Mutating a nanobody against a bacterial limonene-1,2-epoxide hydrolase domain protein

The surface this nanobody covers on its target, a bacterial protein with a limonene-1,2-epoxide hydrolase domain, is a largely hydrophobic patch built from helices, loops and strands, with acidic side chains along one side. The structures are models, and every verdict on binding is a prediction from the modeled interface, not a measurement.

Target sequence: MAEPVEDPETIIREFCASWPERSVDRFLDFFTEDAVYHNMPLEPVTGKNGIREVLNLFLPAQEIEAEVVHLAARGNLVFTERIDRFRFGDKRVALPCAGVFEIRDGKIAAWRDYFDLATWQRQTA

Starting nanobody: QVQLVESGGGLVQAGGSLRLSCAASGSISNAYAMGWYRQAPGKQRELVAAIIFFTIIKYADSVKGRFTLSRDNAKNTVYLQMNSLKPEDTAVYYCNVRKGHSYWGQGTQVTVSS

Predicted structure:
């Protein structure tokens, strides 16, 4: 018997809630094998192996959290307004971010994050 | 698609300095990571220093305080300033840029004599 497929909003709320676990394997379980992860100021990354490599770069962060401010779903699309929070040693980052997720077969097939790069640069300098 | 050319290696006495350069054939401003790895004979390639997500810099413990990583986006170039060099820093140094895919240079030899 196939497991129930959760609606796209529930999938993304669970995805965001999982960030504090800092588990690369759990994070990757939310994605399709061919998923595209795109932080818009950076080059897009395709496939779970590429996404794993990006996630491993964030592992030095001692705290990682996605605060969902607003979320709206339409069909297989989920739009979020978030504050993404990180701690790198003594530096704390609170980055306002808008993200778009495309869901396919109960998994994230595409994830695009839009944010102000200058804000990131000031907070991480 | 991105070609990386390292330069600045060579032979130097212990306690000396070298500056490595890595010139990229295309823009590196949108790479999510760039930096340097090294490999001594018979050993695995190891991270030396990387710039991650534009501004976060990670160094191997063995080089902290001695090596400084920097970049010049206008010149598409990544630099590694190596001070207080030790014989154990002897290795081939490879430039790495992660931009959708991982790209590697051909390597530049650094040899530190006692």
């Amino acid at each position: 018997m196939a497991e129930p497929v959760e609606d796209p909003e529930t999938i993304i709320r669970e995805f965001c809630a999982s960030w504090p676990e800092r588990s690369v394997d759990r994070f990757l379980d939310f994605f399709t094998e061919d998923a595209v992860y795109h932080n818009m100021p950076l080059e897009p990354v395709t496939g779970k192996n590429g996404i794993r490599e990006v996630l491993n770069l964030f592992l030095p962060a001692q705290e990682i959290e996605a605060e969902v401010v607003h979320l709206a779903a339409r069909g297989n699309l989920v739009f979020t307004e978030r504050i993404d929070r990180f701690r790198f040693g003594d530096k704390r980052v609170a980055l306002p971010c808008a993200g778009v997720f495309e869901i396919r077969d109960g998994k994230i097939a595409a994830w695009r994050d839009y944010f102000d790069l200058a804000t990131w640069q000031r907070q991480t300098a | 698609q991105v070609q990386l050319v390292e330069s600045g290696g060579g032979l130097v006495q212990a306690g000396g300095s070298l500056r490595l350069s890595c010139a990229a054939s295309g823009s590196i401003s949108n790479a999510y990571a760039m930096g340097w790895y090294r490999q001594a004979p018979g050993k695995q390639r190891e991270l030396v220093a990387a710039i991650i997500f534009f501004t976060i810099i990670k160094y191997a413990d063995s080089v902290k305080g001695r090596f400084t990583l920097s970049r010049d986006n206008a010149k598409n170039t990544v630099y590694l300033q190596m001070n207080s060099l030790k014989p154990e820093d002897t290795a081939v140094y490879y430039c790495n840029v992660r931009k959708g895919h991982s790209y590697w240079g051909q390597g530049t030899q650094v040899t530190v004599s006692s």

Numbering is sequential along each chain, without an antibody scheme. Mutations are always in the binder, and each design is built on and compared with the incumbent, the best so far.

Initially, the binder's CDR1 lies over target L42, with Y32 also reaching target V45 and V54. In CDR2, F53 rests against target L42, F58 and W120, and I56 against target F88, W120 and T124. CDR3 supplies R98, which forms a salt bridge with target E53.

The first design changes N to L at position 30, F to V at 53 and T to L at 55. Predicted binding is weaker. No reliable pose emerges, so explanations are guesses. Leucine cannot reproduce the side-chain hydrogen bonds of N30 to target E43 or T55 to target T124, and valine may be too short to replace phenylalanine.

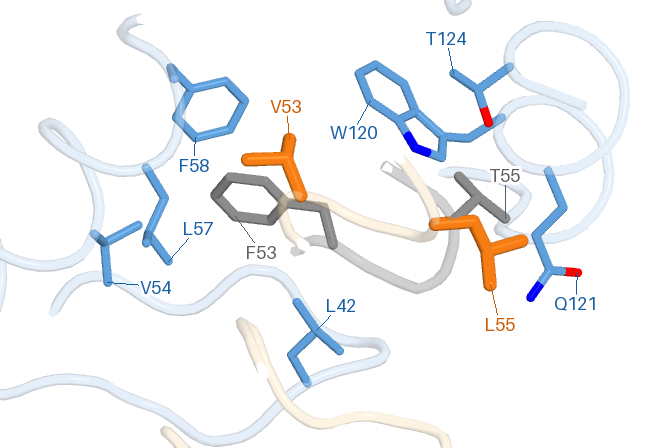
F to V at 53 and T to L at 55 near target F58, W120 and T124, with old side chains gray, new ones orange and target residues blue. The close-ups each come from a single predicted structure, whose polar contacts are dashed; a bond that most other predictions lack is treated as absent in the text.

Next come I to L at position 52, F to Y at 53 and I to L at 56. This design ranks lower, and its placement is uncertain. Tyrosine may push a hydroxyl into hydrophobic surroundings, though the leucines also reshape the packing against target L57 and F88.

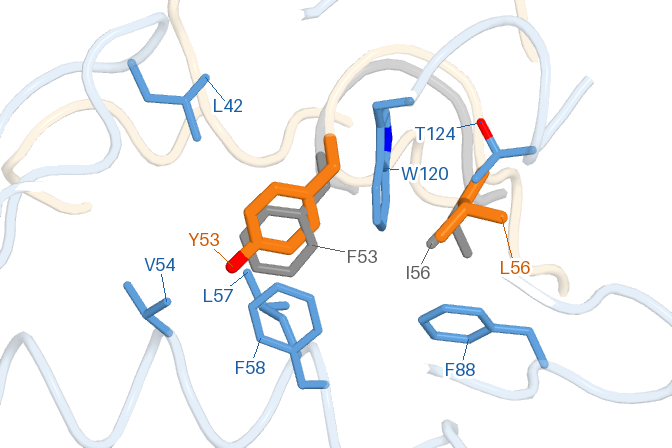
F to Y at 53 and I to L at 56 beside target L42, F58, F88 and W120.

Combining F to M at position 53, T to S at 55 and I to L at 56 is predicted to be tolerated, with no real change in rank. Flexible methionine keeps phenylalanine's partners, target L42, F58 and W120. Serine retains the hydrogen bond to target T124 but not W120, and leucine packs only against target F88. The starting design remains the incumbent.

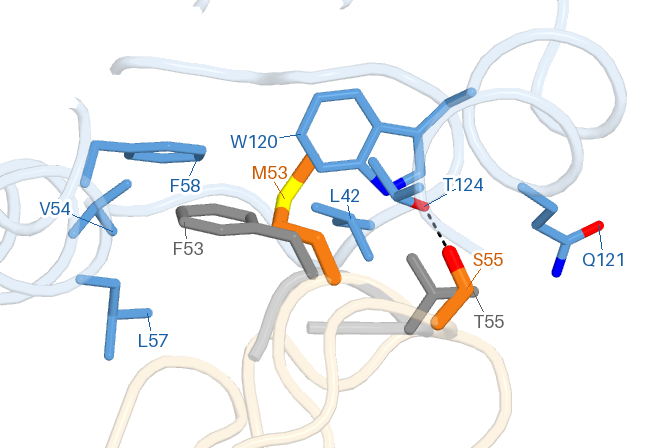
F to M at 53 and T to S at 55 with target L42, F58, W120 and T124.

Y to W at position 32, F to D at 53 and F to P at 54 are together predicted to be severely damaging. The model offers no trustworthy pose. Aspartate would put a charge where a hydrophobic ring sat, while proline constrains the loop and tryptophan needs more room; any could contribute.

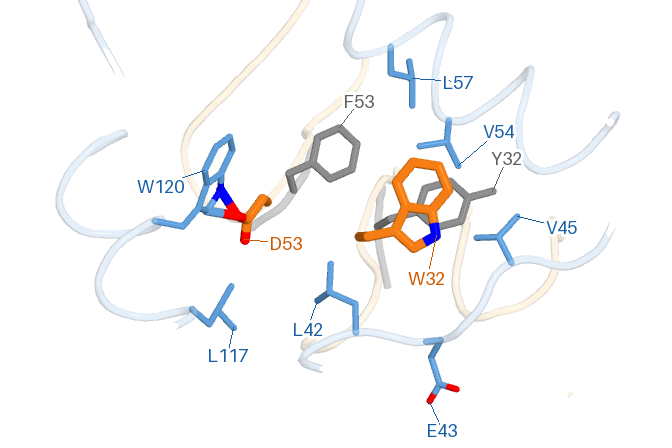
Y to W at 32 and F to D at 53 near target L42, V54 and W120.

With A to V at position 33, I to T at 56 and R to V at 98, the nanobody is predicted to bind more weakly. Lacking a dependable pose, we can only suspect the causes: more bulk against target L57, a smaller, polar group against target F88, or the missing salt bridge.

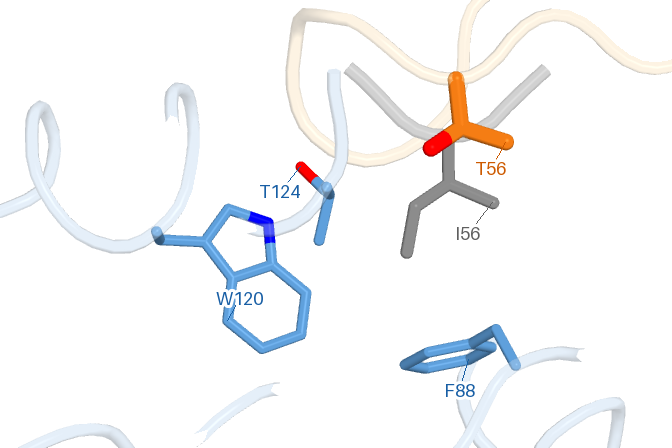
I to T at 56 beside target F88, W120 and T124.

Another design carries Y to D at position 32, K to H at 99 and G to L at 100. It ranks far lower and cannot be placed with confidence. Aspartate seems a poor substitute for a ring lying on target L42, V45 and V54, although the CDR3 mutations, near target E43, may also matter.

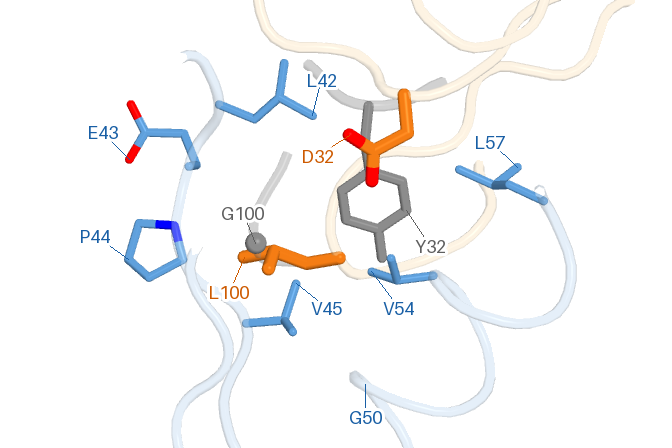
Y to D at 32 and G to L at 100 near target L42, E43, V45 and V54.

Pairing N to G at position 30 with R to L at 98 is predicted to stabilize the complex. G30 gives up asparagine's side-chain contacts but keeps the backbone hydrogen bond to target E43. L98 sacrifices the salt bridge yet packs against target E53, V54 and L57. Binder S102 now hydrogen bonds to that glutamate, and binder I52 reaches target F58. Covering hydrophobic surface may be worth more than an ion pair that competes with water, though neither mutation is tested alone. Both enter the new incumbent.

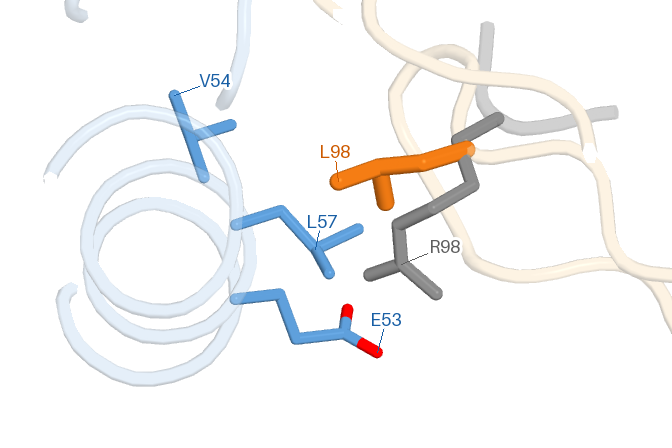
R to L at 98 against target E53, V54 and L57.

G to Y at position 30 and H to Y at 101 leave predicted binding essentially unchanged. Y30 trades the backbone bond to target E43 for packing on target L117, while Y101, much like the histidine, contributes little contact. Binder F53 gains target L57 but loses N39 and L42. Gains and losses seem to cancel, and the incumbent stays.

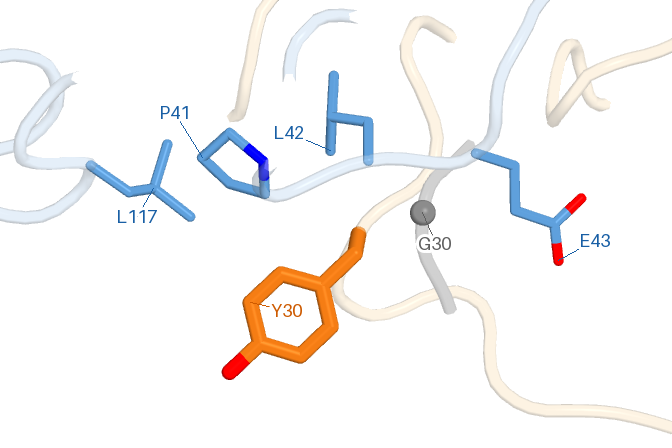
G to Y at 30 near target L42, E43 and L117.

Now take F to M at position 53, I to L at 56 and K to L at 99. Predicted binding is stronger. M53 keeps most of the ring's partners, including target F58, F115 and W120. L56 adds target W120 to F88 and T124, and L99 packs against target E43 as lysine did. Binder Y32 and A33 also gain target L57. The first two mutations appeared in an earlier neutral design, but its background and third mutation differed, so L99 cannot take sole credit. All three carry forward.

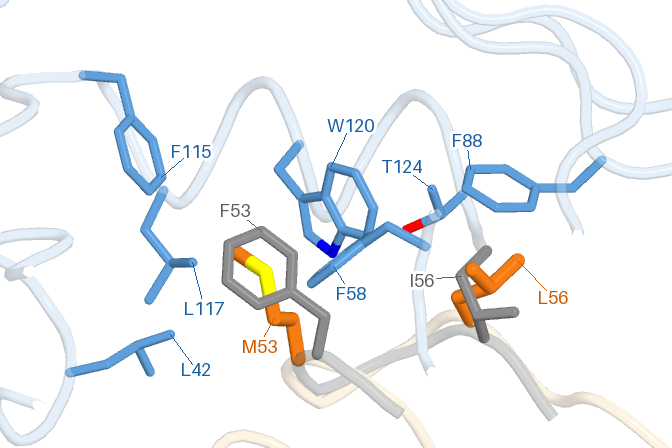
F to M at 53 and I to L at 56 among target F58, F88, F115 and W120.

Y to V at position 32, L to N at 56 and H to N at 101 are predicted to destabilize the complex greatly. No convincing pose results. The incumbent's Y32 hydrogen bonds to target N39 and spreads from L42 to F58, a reach valine lacks. Asparagine at 56 probably suits the target's aromatic F88 and W120 poorly too.

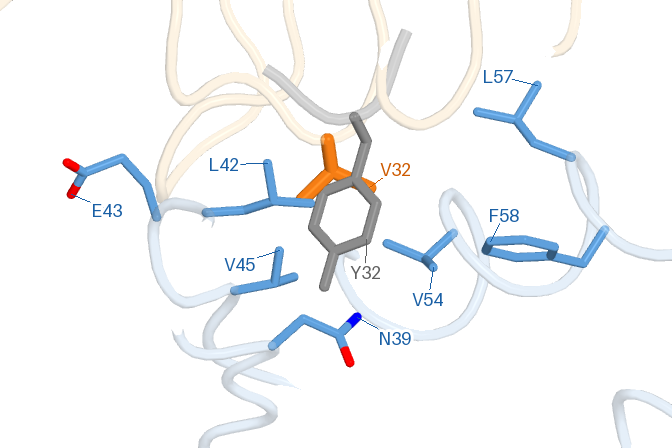
Y to V at 32 with target N39, L42, V54 and F58.

The design with A to L at position 31, Y to W at 32 and T to E at 55 ranks lower. L31 only grazes target L42, as alanine did. W32 reaches target Y37 and hydrogen bonds to the E43 backbone, but loses target L57 and the hydrogen bond to N39. E55 drops the hydrogen bond to target T124. Those lost bonds may outweigh the larger ring's packing.

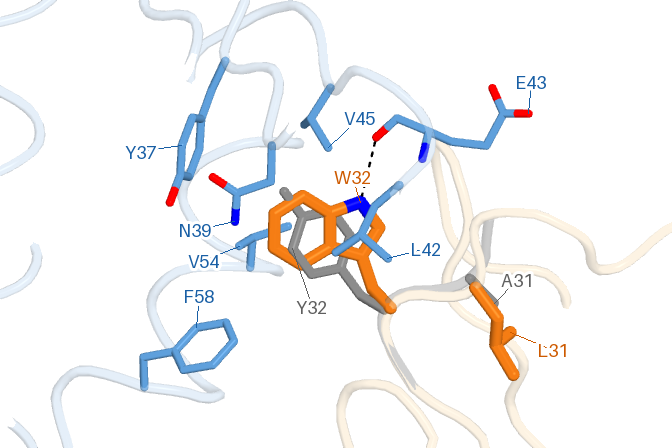
Y to W at 32 and A to L at 31 near target Y37, N39, L42 and E43.

A to S at position 33, F to G at 54 and K to L at 58 are predicted to be advantageous. S33 keeps alanine's contact with target L57. Glycine abandons packing on target L42 and L117, but binder M53 picks up L117 and moves its backbone hydrogen bond from target W120 to Q121. Binder L58 packs against target P60 and F88, where lysine only brushed P60. Plausibly the leucine extends the hydrophobic interface while glycine lets the loop settle. This trio joins the incumbent.

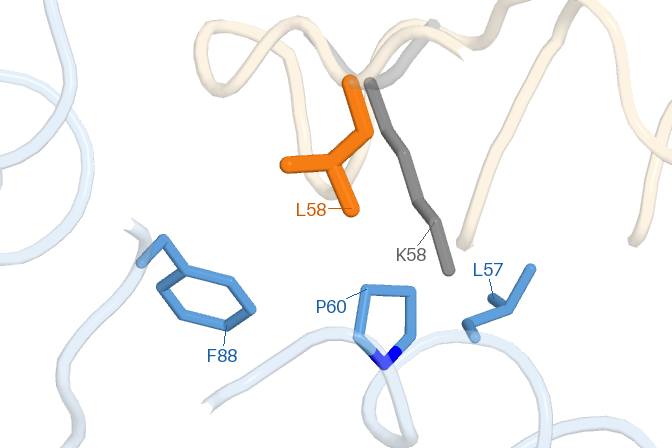
K to L at 58 beside target L57, P60 and F88.

For Y to N at position 32, L to F at 98 and G to S at 100, predicted binding is weaker. N32 hardly reaches target L42 and loses tyrosine's other contacts, and binder G30 and S33 lose their hold on the target as well. F98 adds target V45, while S100 remains peripheral. The loosened CDR1 is the likeliest explanation.

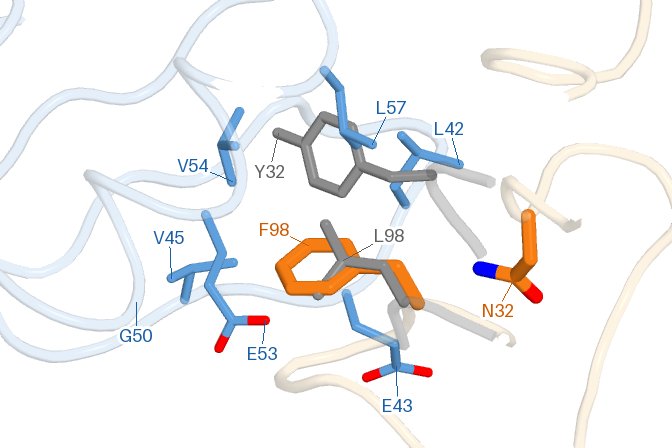
L to F at 98 and Y to N at 32 near target L42, V45, V54 and L57.

Changing T to N at position 55 and L to H at 56 gives a nanobody predicted to bind more weakly. N55 hydrogen bonds to the target's Q121 backbone instead of T124. H56 keeps target F88 and T124 but loses W120, and binder I52 leaves target F58. Less packing against these aromatics may be the cost.

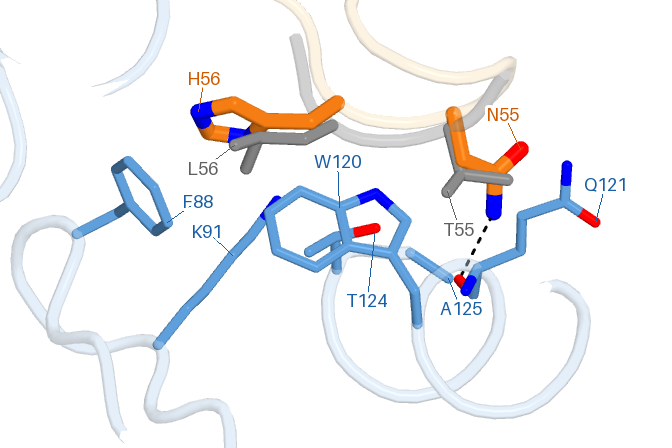
L to H at 56 and T to N at 55 with target F88, W120, Q121 and T124.

With T to S at position 55, G to S at 100 and H to R at 101, the design ranks about level. Serine's hydroxyl preserves the hydrogen bond to target T124, suggesting threonine's methyl is dispensable. Positions 100 and 101 make little contact before or after. Binder Y32 gains a hydrogen bond to the target's E43 backbone, but the incumbent stands.

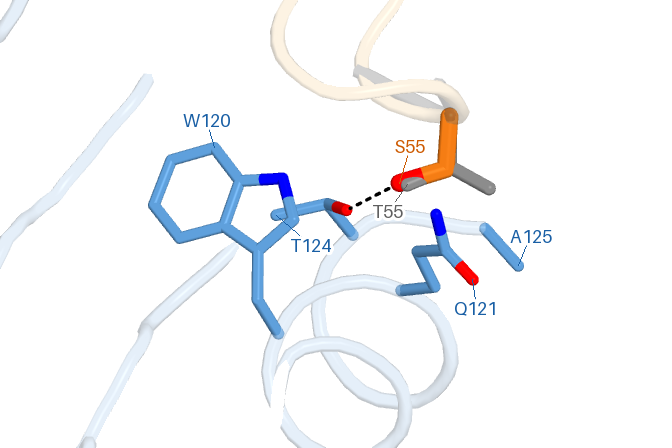
T to S at 55 near target W120, Q121 and T124.

Y to G at position 32, S to G at 33 and G to E at 100 make predicted binding much weaker. The pose shifts. The glycines retain almost none of the old packing, E100 sits near the like-charged target E43, and binder L58 loses target F88. Lost packing and repulsion probably compound each other.

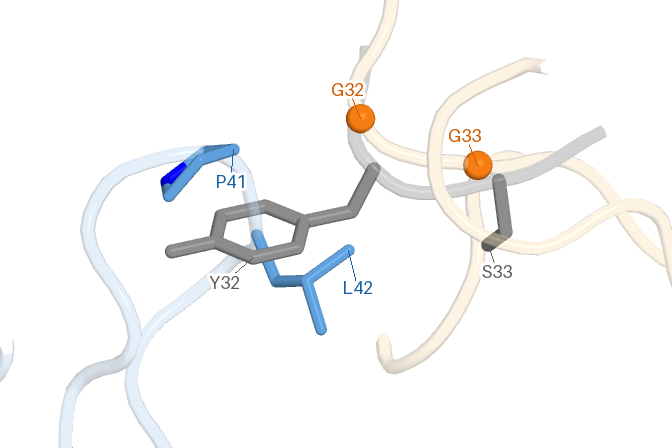
Y to G at 32 and S to G at 33 near target P41 and L42, with the old binder laid onto the new pose.

A to E at position 31, M to I at 53 and G to F at 100 produce a design that ranks far lower. It has no reliable pose. Isoleucine branches near the backbone and may fail to follow methionine in among target F58, F115 and W120, but the added charge and bulk at the edges could also be responsible.

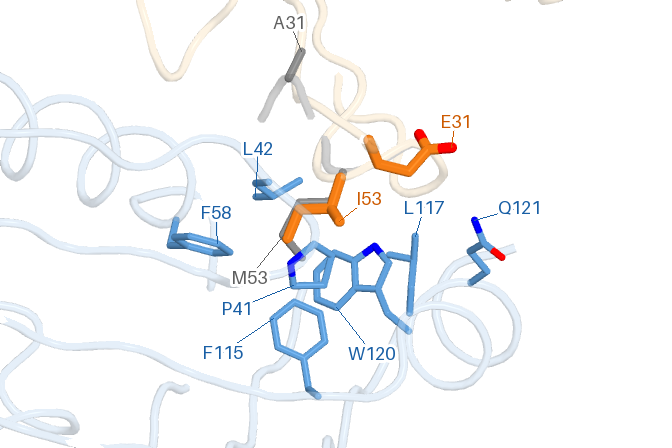
M to I at 53 and A to E at 31 near target L42, F58, F115 and W120.

The best design overall therefore carries G30, S33, M53, G54, L56, L58, L98 and L99 as its mutations. It ranks far higher than the start, with a confidently modeled interface.

Final sequence: QVQLVESGGGLVQAGGSLRLSCAASGSISGAYSMGWYRQAPGKQRELVAAIIMGTLILYADSVKGRFTLSRDNAKNTVYLQMNSLKPEDTAVYYCNVLLGHSYWGQGTQVTVSS

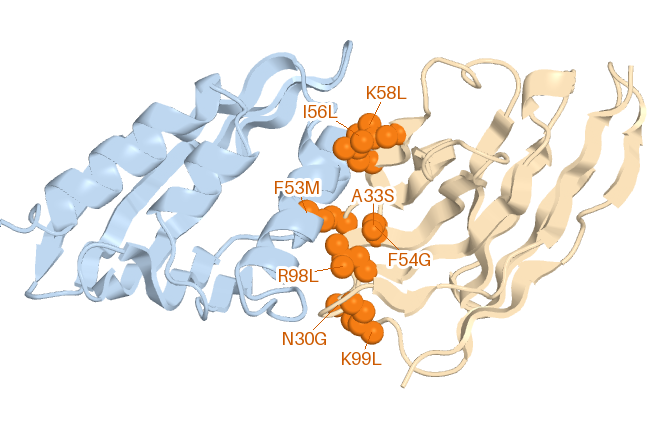
The final complex, with the target pale blue, the binder pale orange and side chains that differ from the start as orange spheres.

The predictions favor broad hydrophobic coverage with a few well-placed hydrogen bonds. Keep tyrosine at binder position 32, where it packs on target L42, V54 and L57 and hydrogen bonds to N39; every design replacing it ranks lower. Position 53 suits methionine or phenylalanine against target F58, F115 and W120. Position 55 favors a small hydroxyl for target T124. Aliphatic side chains fit at 52 against target L57, at 56 and 58 around target F88, and at 98 over target V54 and L57, where the salt bridge is dispensable. Position 101 appears permissive.

The patterns to avoid are beta-branched or charged residues at 53, polar residues at 56, and bulky or acidic residues at 100 beside target E43. Since mutations always come in groups here, these preferences are inferences from predicted binding.